Q: How can a nanobody grip a small, acidic protein whose exposed hydrophobic side chains lie among hydroxyls and charges? The target is acyl carrier protein from the Terrabacteria group.

Target sequence: MKDRILNILKSMDDSVDYVSETKLIDDKVIDSLTLTALISELESEFNIEIDMDDIVPENFNSVDAMTELVERLQDEQ

Starting nanobody: EVQLVESGGGVVQPGGSLRLSCVASRITVSESILAWYRQTPGNQRDWLATIFPLDKTQYADSVKGRFTVSRDNAKNTVYLQMNSLRPEDTALYYCRDVLDNYWGQGTLVTVSS

A model of the two together, with the target as the first chain:
Amino acid sequence: MKDRILNILKSMDDSVDYVSETKLIDDKVIDSLTLTALISELESEFNIEIDMDDIVPENFNSVDAMTELVERLQDEQ
Amino acid sequence: EVQLVESGGGVVQPGGSLRLSCVASRITVSESILAWYRQTPGNQRDWLATIFPLDKTQYADSVKGRFTVSRDNAKNTVYLQMNSLRPEDTALYYCRDVLDNYWGQGTLVTVSS
């Protein structure tokens, strides 16, 4: 699952070392436009719904956080 | 610093309409995730609607079909068009910059006959 998320991220911007980043949102490495597209790609790839309660920096600041979010949403839905 | 200023609140009869405005400074609304909330005394703020870059929108079930969020990039302003207003829509209405967690001071909407 983490590798599938990494592939989505690299398709959007291949210049970032996502594995080492823990402040992707906080440091604006991912801006709001990119985050909007990322949310759509994650919803489509994993057949989940990411709602307003889930759109917080804590869920998107690292690939590990995104992995945990996707796993939780797959279990709930 | 980021400032969000709501306006357009007032007193309206049930079934009426109002358009709220949220004027932003130090951020660009077309590149931001902005949301509308409302609050009644003694309660938490309730999410109503969100507008994303590229005009993606989301709405709470309680307002879907009655409220529309939109923006005017030239005026750096987000709107909430409220139609078919009900007494239970009476609240203080806020706009919010979702990711940076900035809030306006709110604009009061009163729906009463």

A: It has to cover nonpolar surface without stranding polar groups away from water. All structures and outcomes here are computed predictions, not experimental measurements. Numbering runs sequentially along each chain, with no antibody scheme.

Initially, the binder's framework W47, CDR2 T50 and CDR3 V98 surround target M52. CDR1 and CDR2 cover target S32, L33, T36 and I55, while CDR3 also reaches target I25, L35 and K28. Each round mutates the baseline, the best binder so far.

Q: What does L54M in CDR2 do?

A: Predicted binding is essentially unchanged, so the baseline stays. Leucine rests against target L33, whereas the more flexible methionine only grazes it, apparently at little cost.

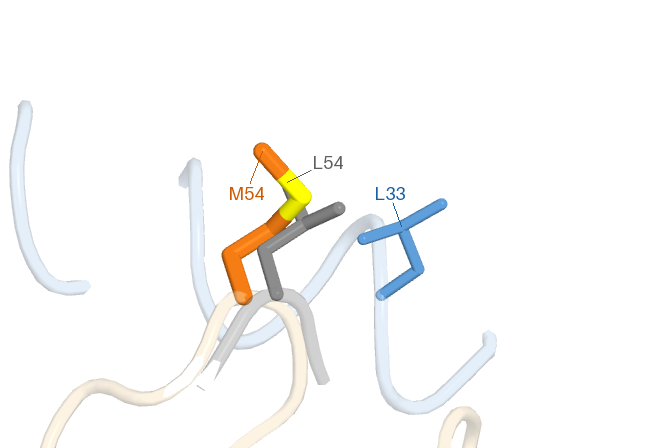
L54M beside target L33, with the old side chain gray, the new one orange and target residues blue. Here and below, any dashes link polar atoms that lie close in one sampled model; the description keeps to bonds found in a majority of the models.

Q: And I33L in CDR1 with K56L in CDR2?

A: The pair is computed to be unfavorable. Binder residue 33 still meets target S32, which gains a hydrogen bond from the backbone of binder E31. Lysine 56 skims target T36, I39, S40 and E43, but leucine brushes only T36. Removing a positive charge near E43 may hurt, though neither mutation is isolated.

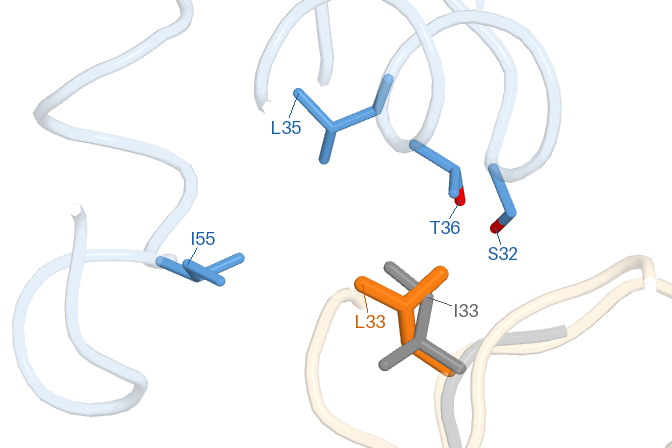
I33L with target S32, L35, T36 and I55.

Q: What about Q58K in CDR2 with L99I in CDR3?

A: This is a better predicted binder and becomes the baseline. Glutamine 58 hardly reaches the target, while lysine donates a hydrogen bond to the backbone of target I50. Isoleucine 99 keeps target L35 but loses I25, and binder K56 gains a hydrogen bond to target S40. The new bonds may help, but either mutation could be responsible.

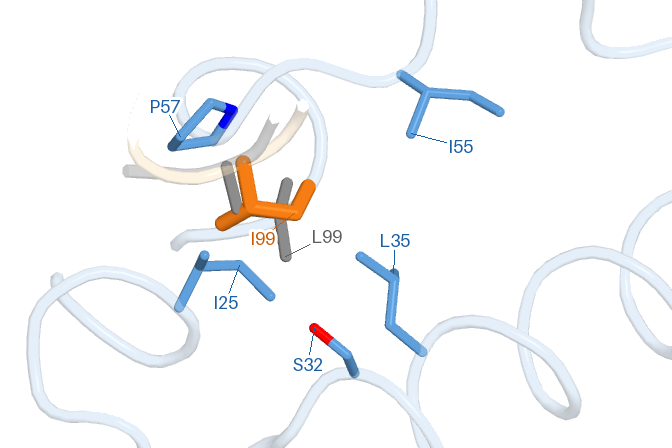
L99I with target I25, S32, L35, I55 and P57.

Q: How do T50D and CDR3's D100E fare?

A: The modelled interaction gets much weaker. Glutamate 100 preserves the salt bridge to target K28, and binder F52 gains target M52, but binder I33 loses target S32. Aspartate 50 puts a charge against nonpolar M52, where shedding water is a plausible cost.

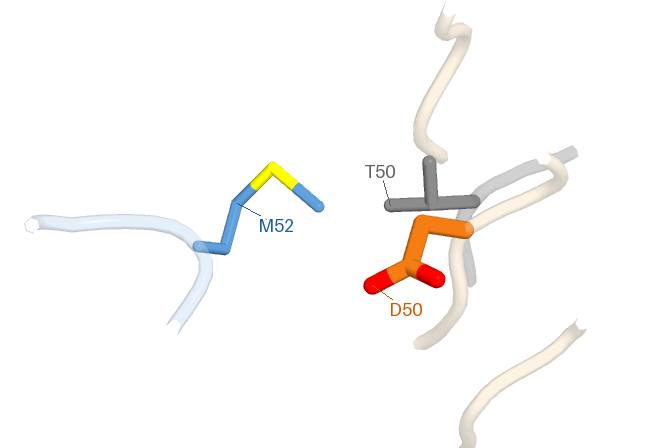
T50D beside target M52.

Q: What happens with P53D in CDR2?

A: It is predicted to impair binding greatly. Aspartate keeps proline's contacts with target S32 and L33, adds T36 and hydrogen-bonds to S32, as does the backbone of binder E31. Binder K56 loses its bond to target S40. Perhaps the additions cannot repay burying a charge and losing proline's hold on the loop's shape.

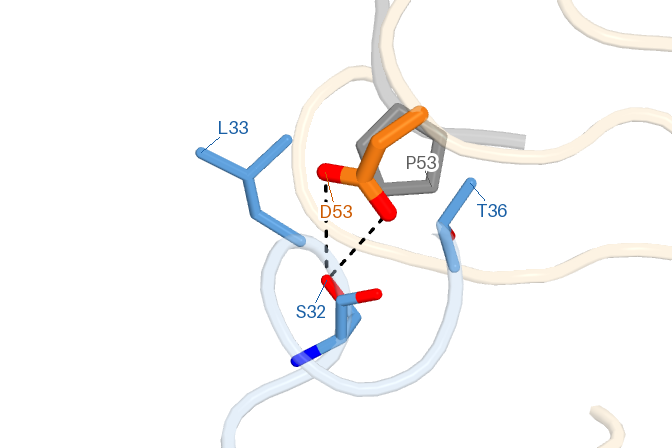
P53D with target S32, L33 and T36.

Q: And a round combining T50I with I99L?

A: The result is a poorer predicted binder. Leucine 99 adds target I25 and S32 to L35, and binder Y37 joins residue 50 against target M52. Binder K56's hydrogen bond to target S40 disappears. More packing evidently need not mean a better fit.

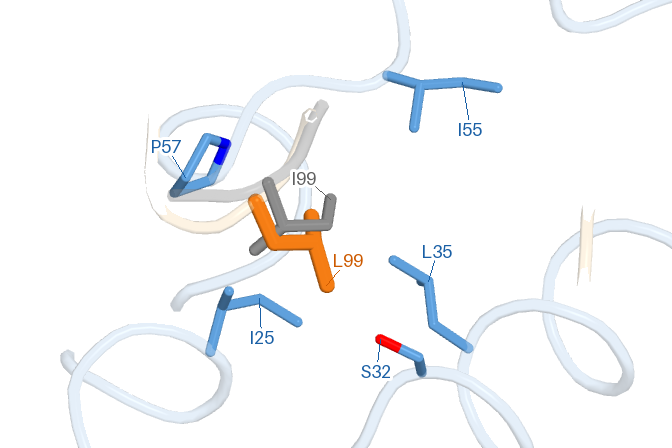
I99L with target I25, S32, L35, I55 and P57.

Q: What do T50H and K56Y do together?

A: They are computed to be strongly unfavorable. Histidine stays against target M52, which gains binder Y37 but loses binder V98, suggesting that the ring disturbs this cluster. Tyrosine gives up lysine's hydrogen bond to target S40 and merely skims T36 and E43.

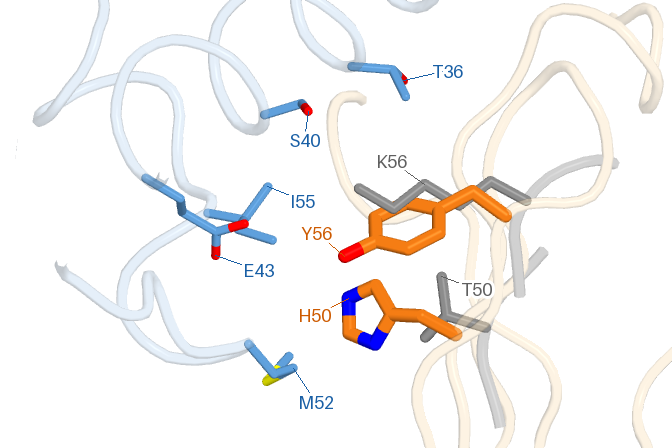
K56Y and T50H with target T36, S40, E43, M52 and I55.

Q: How about E31P in CDR1 with I99M?

A: Modelled binding weakens sharply. Residue 31 is marginal to the interface before and after, while methionine 99 reaches beyond target L35 to I25 and P57. These contacts don't explain the drop, although proline could distort CDR1.

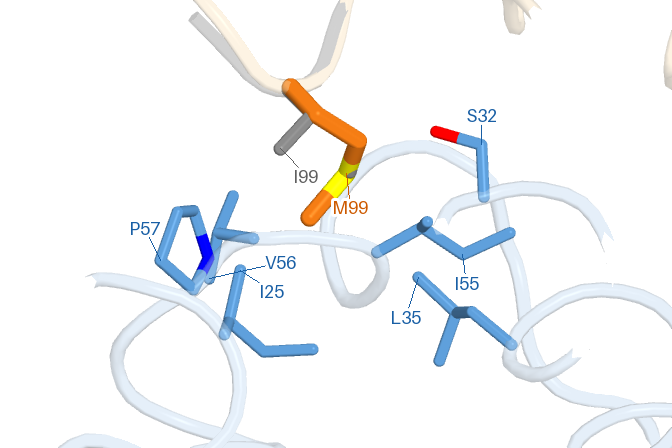
I99M with target I25, S32, L35, I55, V56 and P57.

Q: What comes of F52L with T57L, both in CDR2?

A: That makes a much poorer predicted binder. Leucine 52 keeps target T36 but loses phenylalanine's contact with I55, and binder P53 slips off target S32. Residue 57 has no lasting target contact in either form, though it could influence the loop. This round cannot separate the two effects.

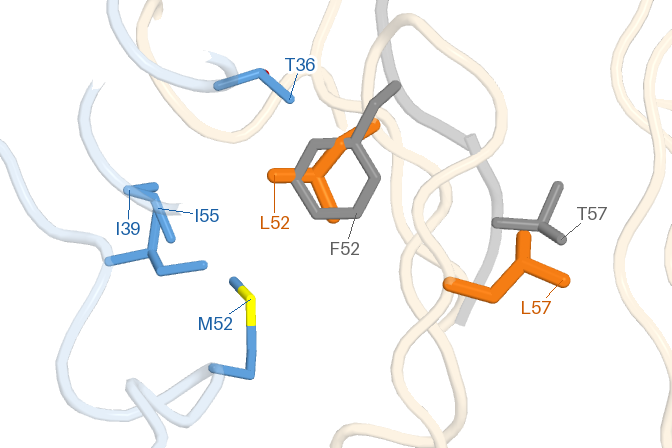
F52L and T57L with target T36, I39, M52 and I55.

Q: And F52S with I99V?

A: They are predicted to impair binding severely. In the baseline, F52 lies against target T36 and I55, and I99 against target L35. The variant cannot be placed reliably, so its contacts are unknown. Shrinking both side chains may remove too much nonpolar surface.

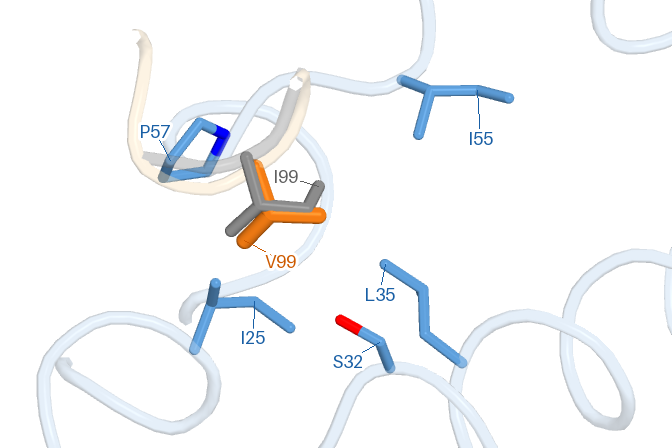
I99V with target I25, S32, L35, I55 and P57.

Q: What about I33Q with F52Y?

A: This pair is computed to be highly unfavorable, again with no trustworthy bound arrangement. Binder I33 normally covers target S32, and F52 covers target T36 and I55. Both replacements bring polar groups that might lack partners there.

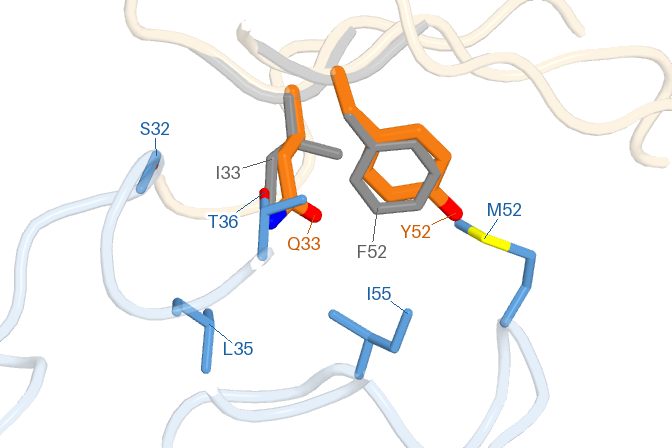
I33Q and F52Y laid onto the earlier design's pose, with target S32, L35, T36, M52 and I55.

Q: What does T50I do alone?

A: The modelled interaction gets weaker. Residue 50 still meets target M52, now joined by binder Y37, and binder I33 gains target L35. However, binder P53 loses target S32, and K56 loses its bond to target S40. With aspartate and histidine also appearing in poorer designs, threonine's small, neutral side chain seems to suit this spot.

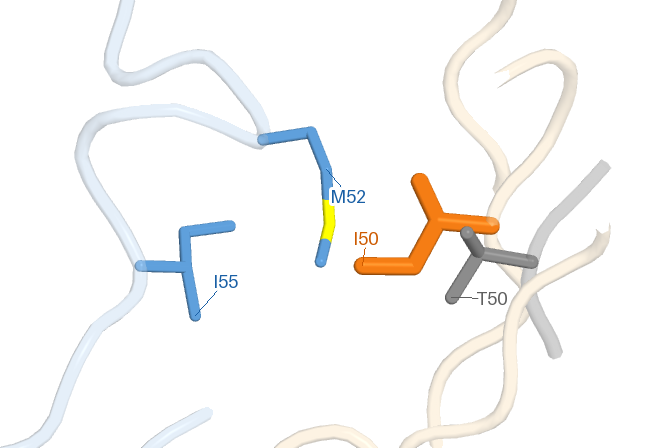
T50I with target M52 and I55.

Q: How does S32T in the binder's CDR1 fare alongside K58L?

A: The pair is predicted to improve binding, and both enter the baseline. Threonine, like serine, only grazes the target's S32. Leucine 58 trades the hydrogen bond to target I50 for a light touch on M52. Binder P53 loses target S32, and K56 its bond to target S40. The contacts don't account for the gain, but those hydrogen bonds look dispensable.

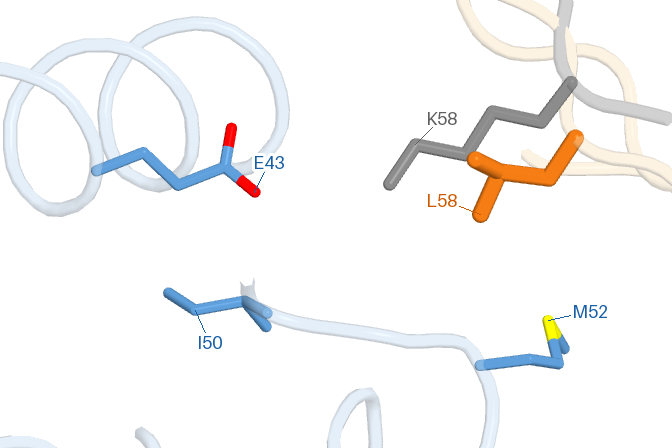
K58L with target E43, I50 and M52.

Q: And V98I with I99L in CDR3?

A: This is a poorer predicted binder. Residue 98 stays on target M52, and leucine 99 again adds target I25 and S32. Binder P53 regains target S32, and L58 settles against M52. Nothing here explains the loss, though both returns to leucine 99 accompany poorer predictions.

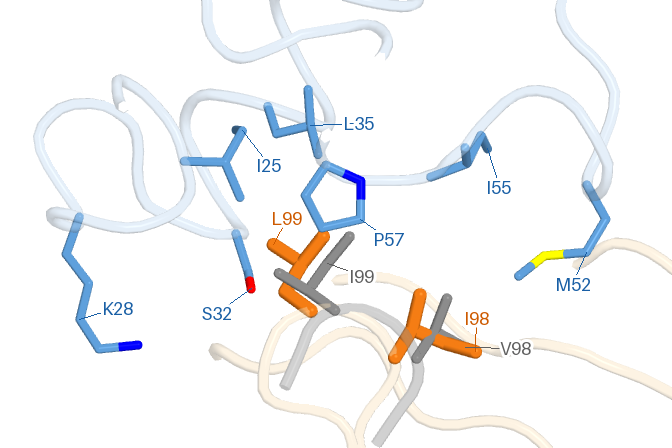
V98I and I99L with target I25, K28, S32, L35, M52, I55 and P57.

Q: What happens with E31K and F52H?

A: The modelled interaction becomes far weaker. Residue 31 remains peripheral despite its reversed charge. Histidine 52 keeps target T36 and hydrogen-bonds to it, but loses I55. Every polar replacement at 52 has fared badly, although always with a second mutation.

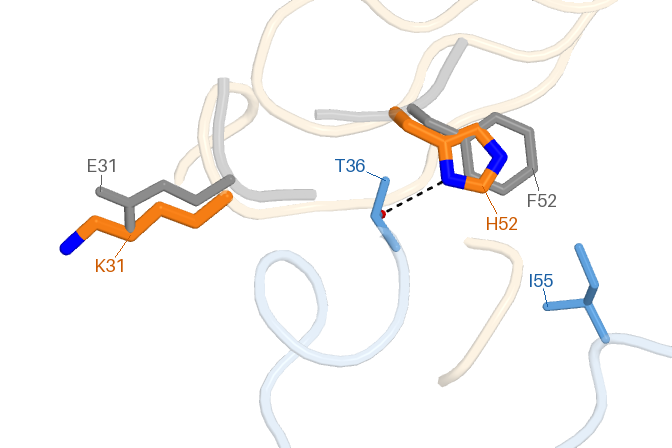
F52H and E31K with target T36 and I55.

Q: What about F52L by itself?

A: It is computed to be favorable and joins the baseline. Leucine keeps target T36 and gives up I55. Meanwhile binder P53 gains T36, L58 closes onto target M52, and K56 forms a salt bridge with target E43. A smaller hydrophobic side chain may let CDR2 seat better. The earlier drop with F52L could therefore reflect T57L, or the different residues then at binder positions 32 and 58.

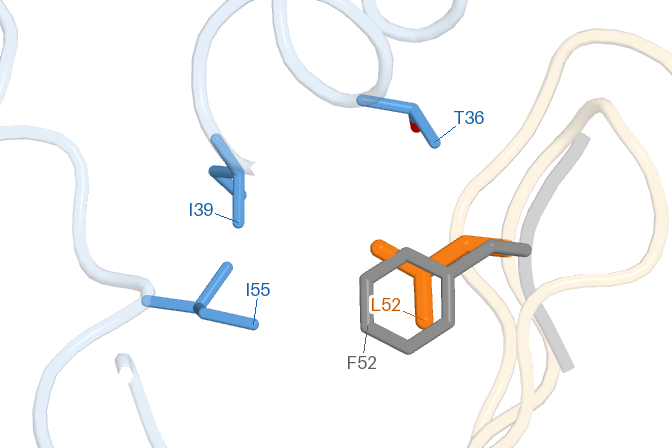
F52L with target T36, I39 and I55.

Q: What does D100G do?

A: It is predicted to impair binding. Aspartate forms a salt bridge with target K28, whereas glycine makes no persistent contact. The charge pair probably matters, though glycine may also loosen CDR3.

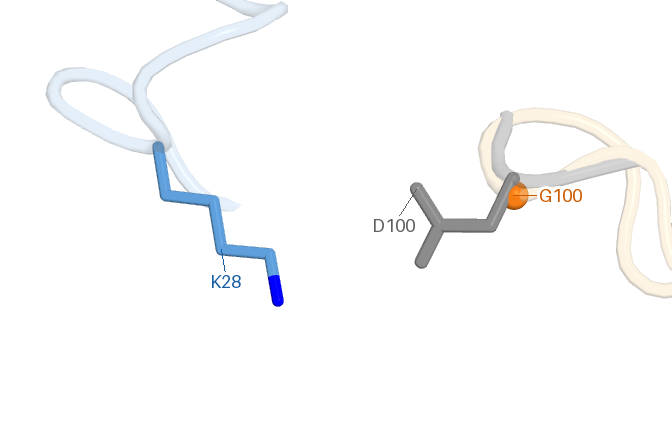
D100G beside target K28.

Q: And R96W in CDR3?

A: The mutation is computed to be unfavorable. Arginine only brushes target M52, while tryptophan presses against it. The added contact may be outweighed by the ring's bulk or by losing a positive charge near an acidic target.

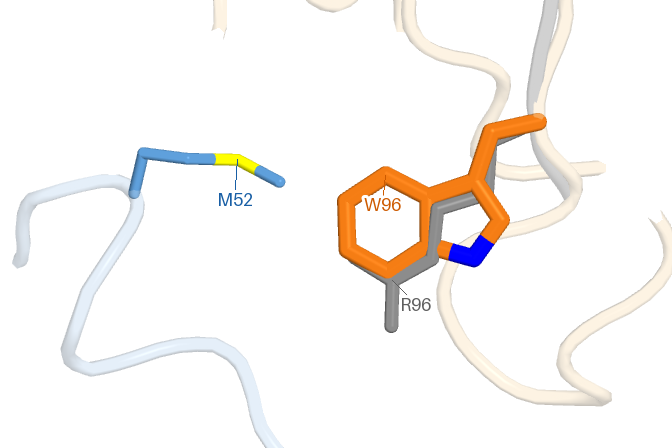
R96W beside target M52.

Q: How do L58Y and D100S fare?

A: They give a far poorer predicted binder. Tyrosine leaves target M52 to lie against D51 and I55 and hydrogen-bond to the backbone of target I50. Serine loses the salt bridge to target K28. That echoes D100G, and the larger drop suggests tyrosine may add its own cost.

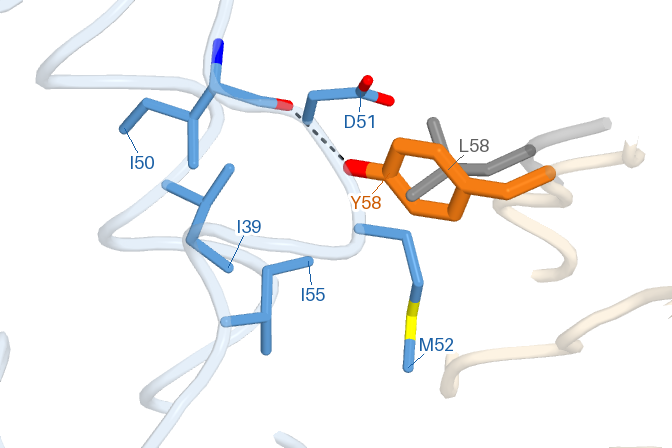
L58Y with target I39, I50, D51, M52 and I55.

Q: Which design is best overall?

A: The one carrying S32T, F52L, Q58L and L99I. It is a far better predicted binder than the start, and its interface is modelled with confidence.

Final sequence: EVQLVESGGGVVQPGGSLRLSCVASRITVSETILAWYRQTPGNQRDWLATILPLDKTLYADSVKGRFTVSRDNAKNTVYLQMNSLRPEDTALYYCRDVIDNYWGQGTLVTVSS

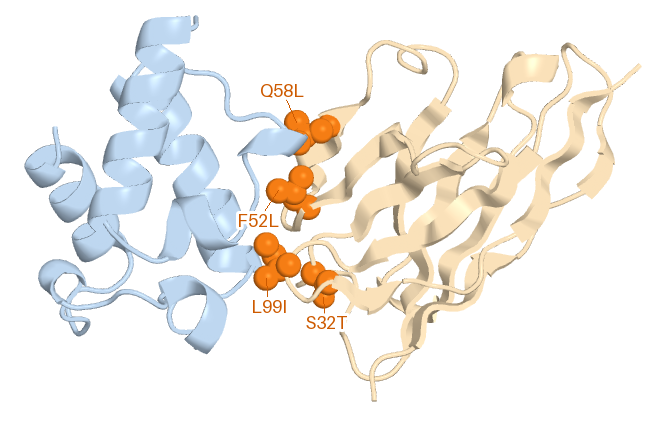
The whole final complex, with the target pale blue, the binder pale orange and side chains that differ from the start as orange spheres.

Q: So what does this target want from a binder?

A: The predictions favor two largely nonpolar patches supported by salt bridges. Binder W47, T50, L58 and V98 enclose target M52, with small, neutral threonine preferred at 50. Binder I33, L52, P53 and L54 cover target S32, L33 and T36 with aliphatic side chains. A positive residue at binder 56 pairs with target E43, and a negative one at 100 with target K28. Isoleucine is retained at 99, though it is not a main final contact and its effect is never isolated.

The predictions disfavor extra bulk at binder 50, aspartate at 53, tryptophan at 96 and losing the acid at 100. Less certainly, since those mutations come in pairs, they disfavor charge at 50 and polar groups at 52. Additional contacts or hydrogen bonds alone are a poor guide to predicted binding here.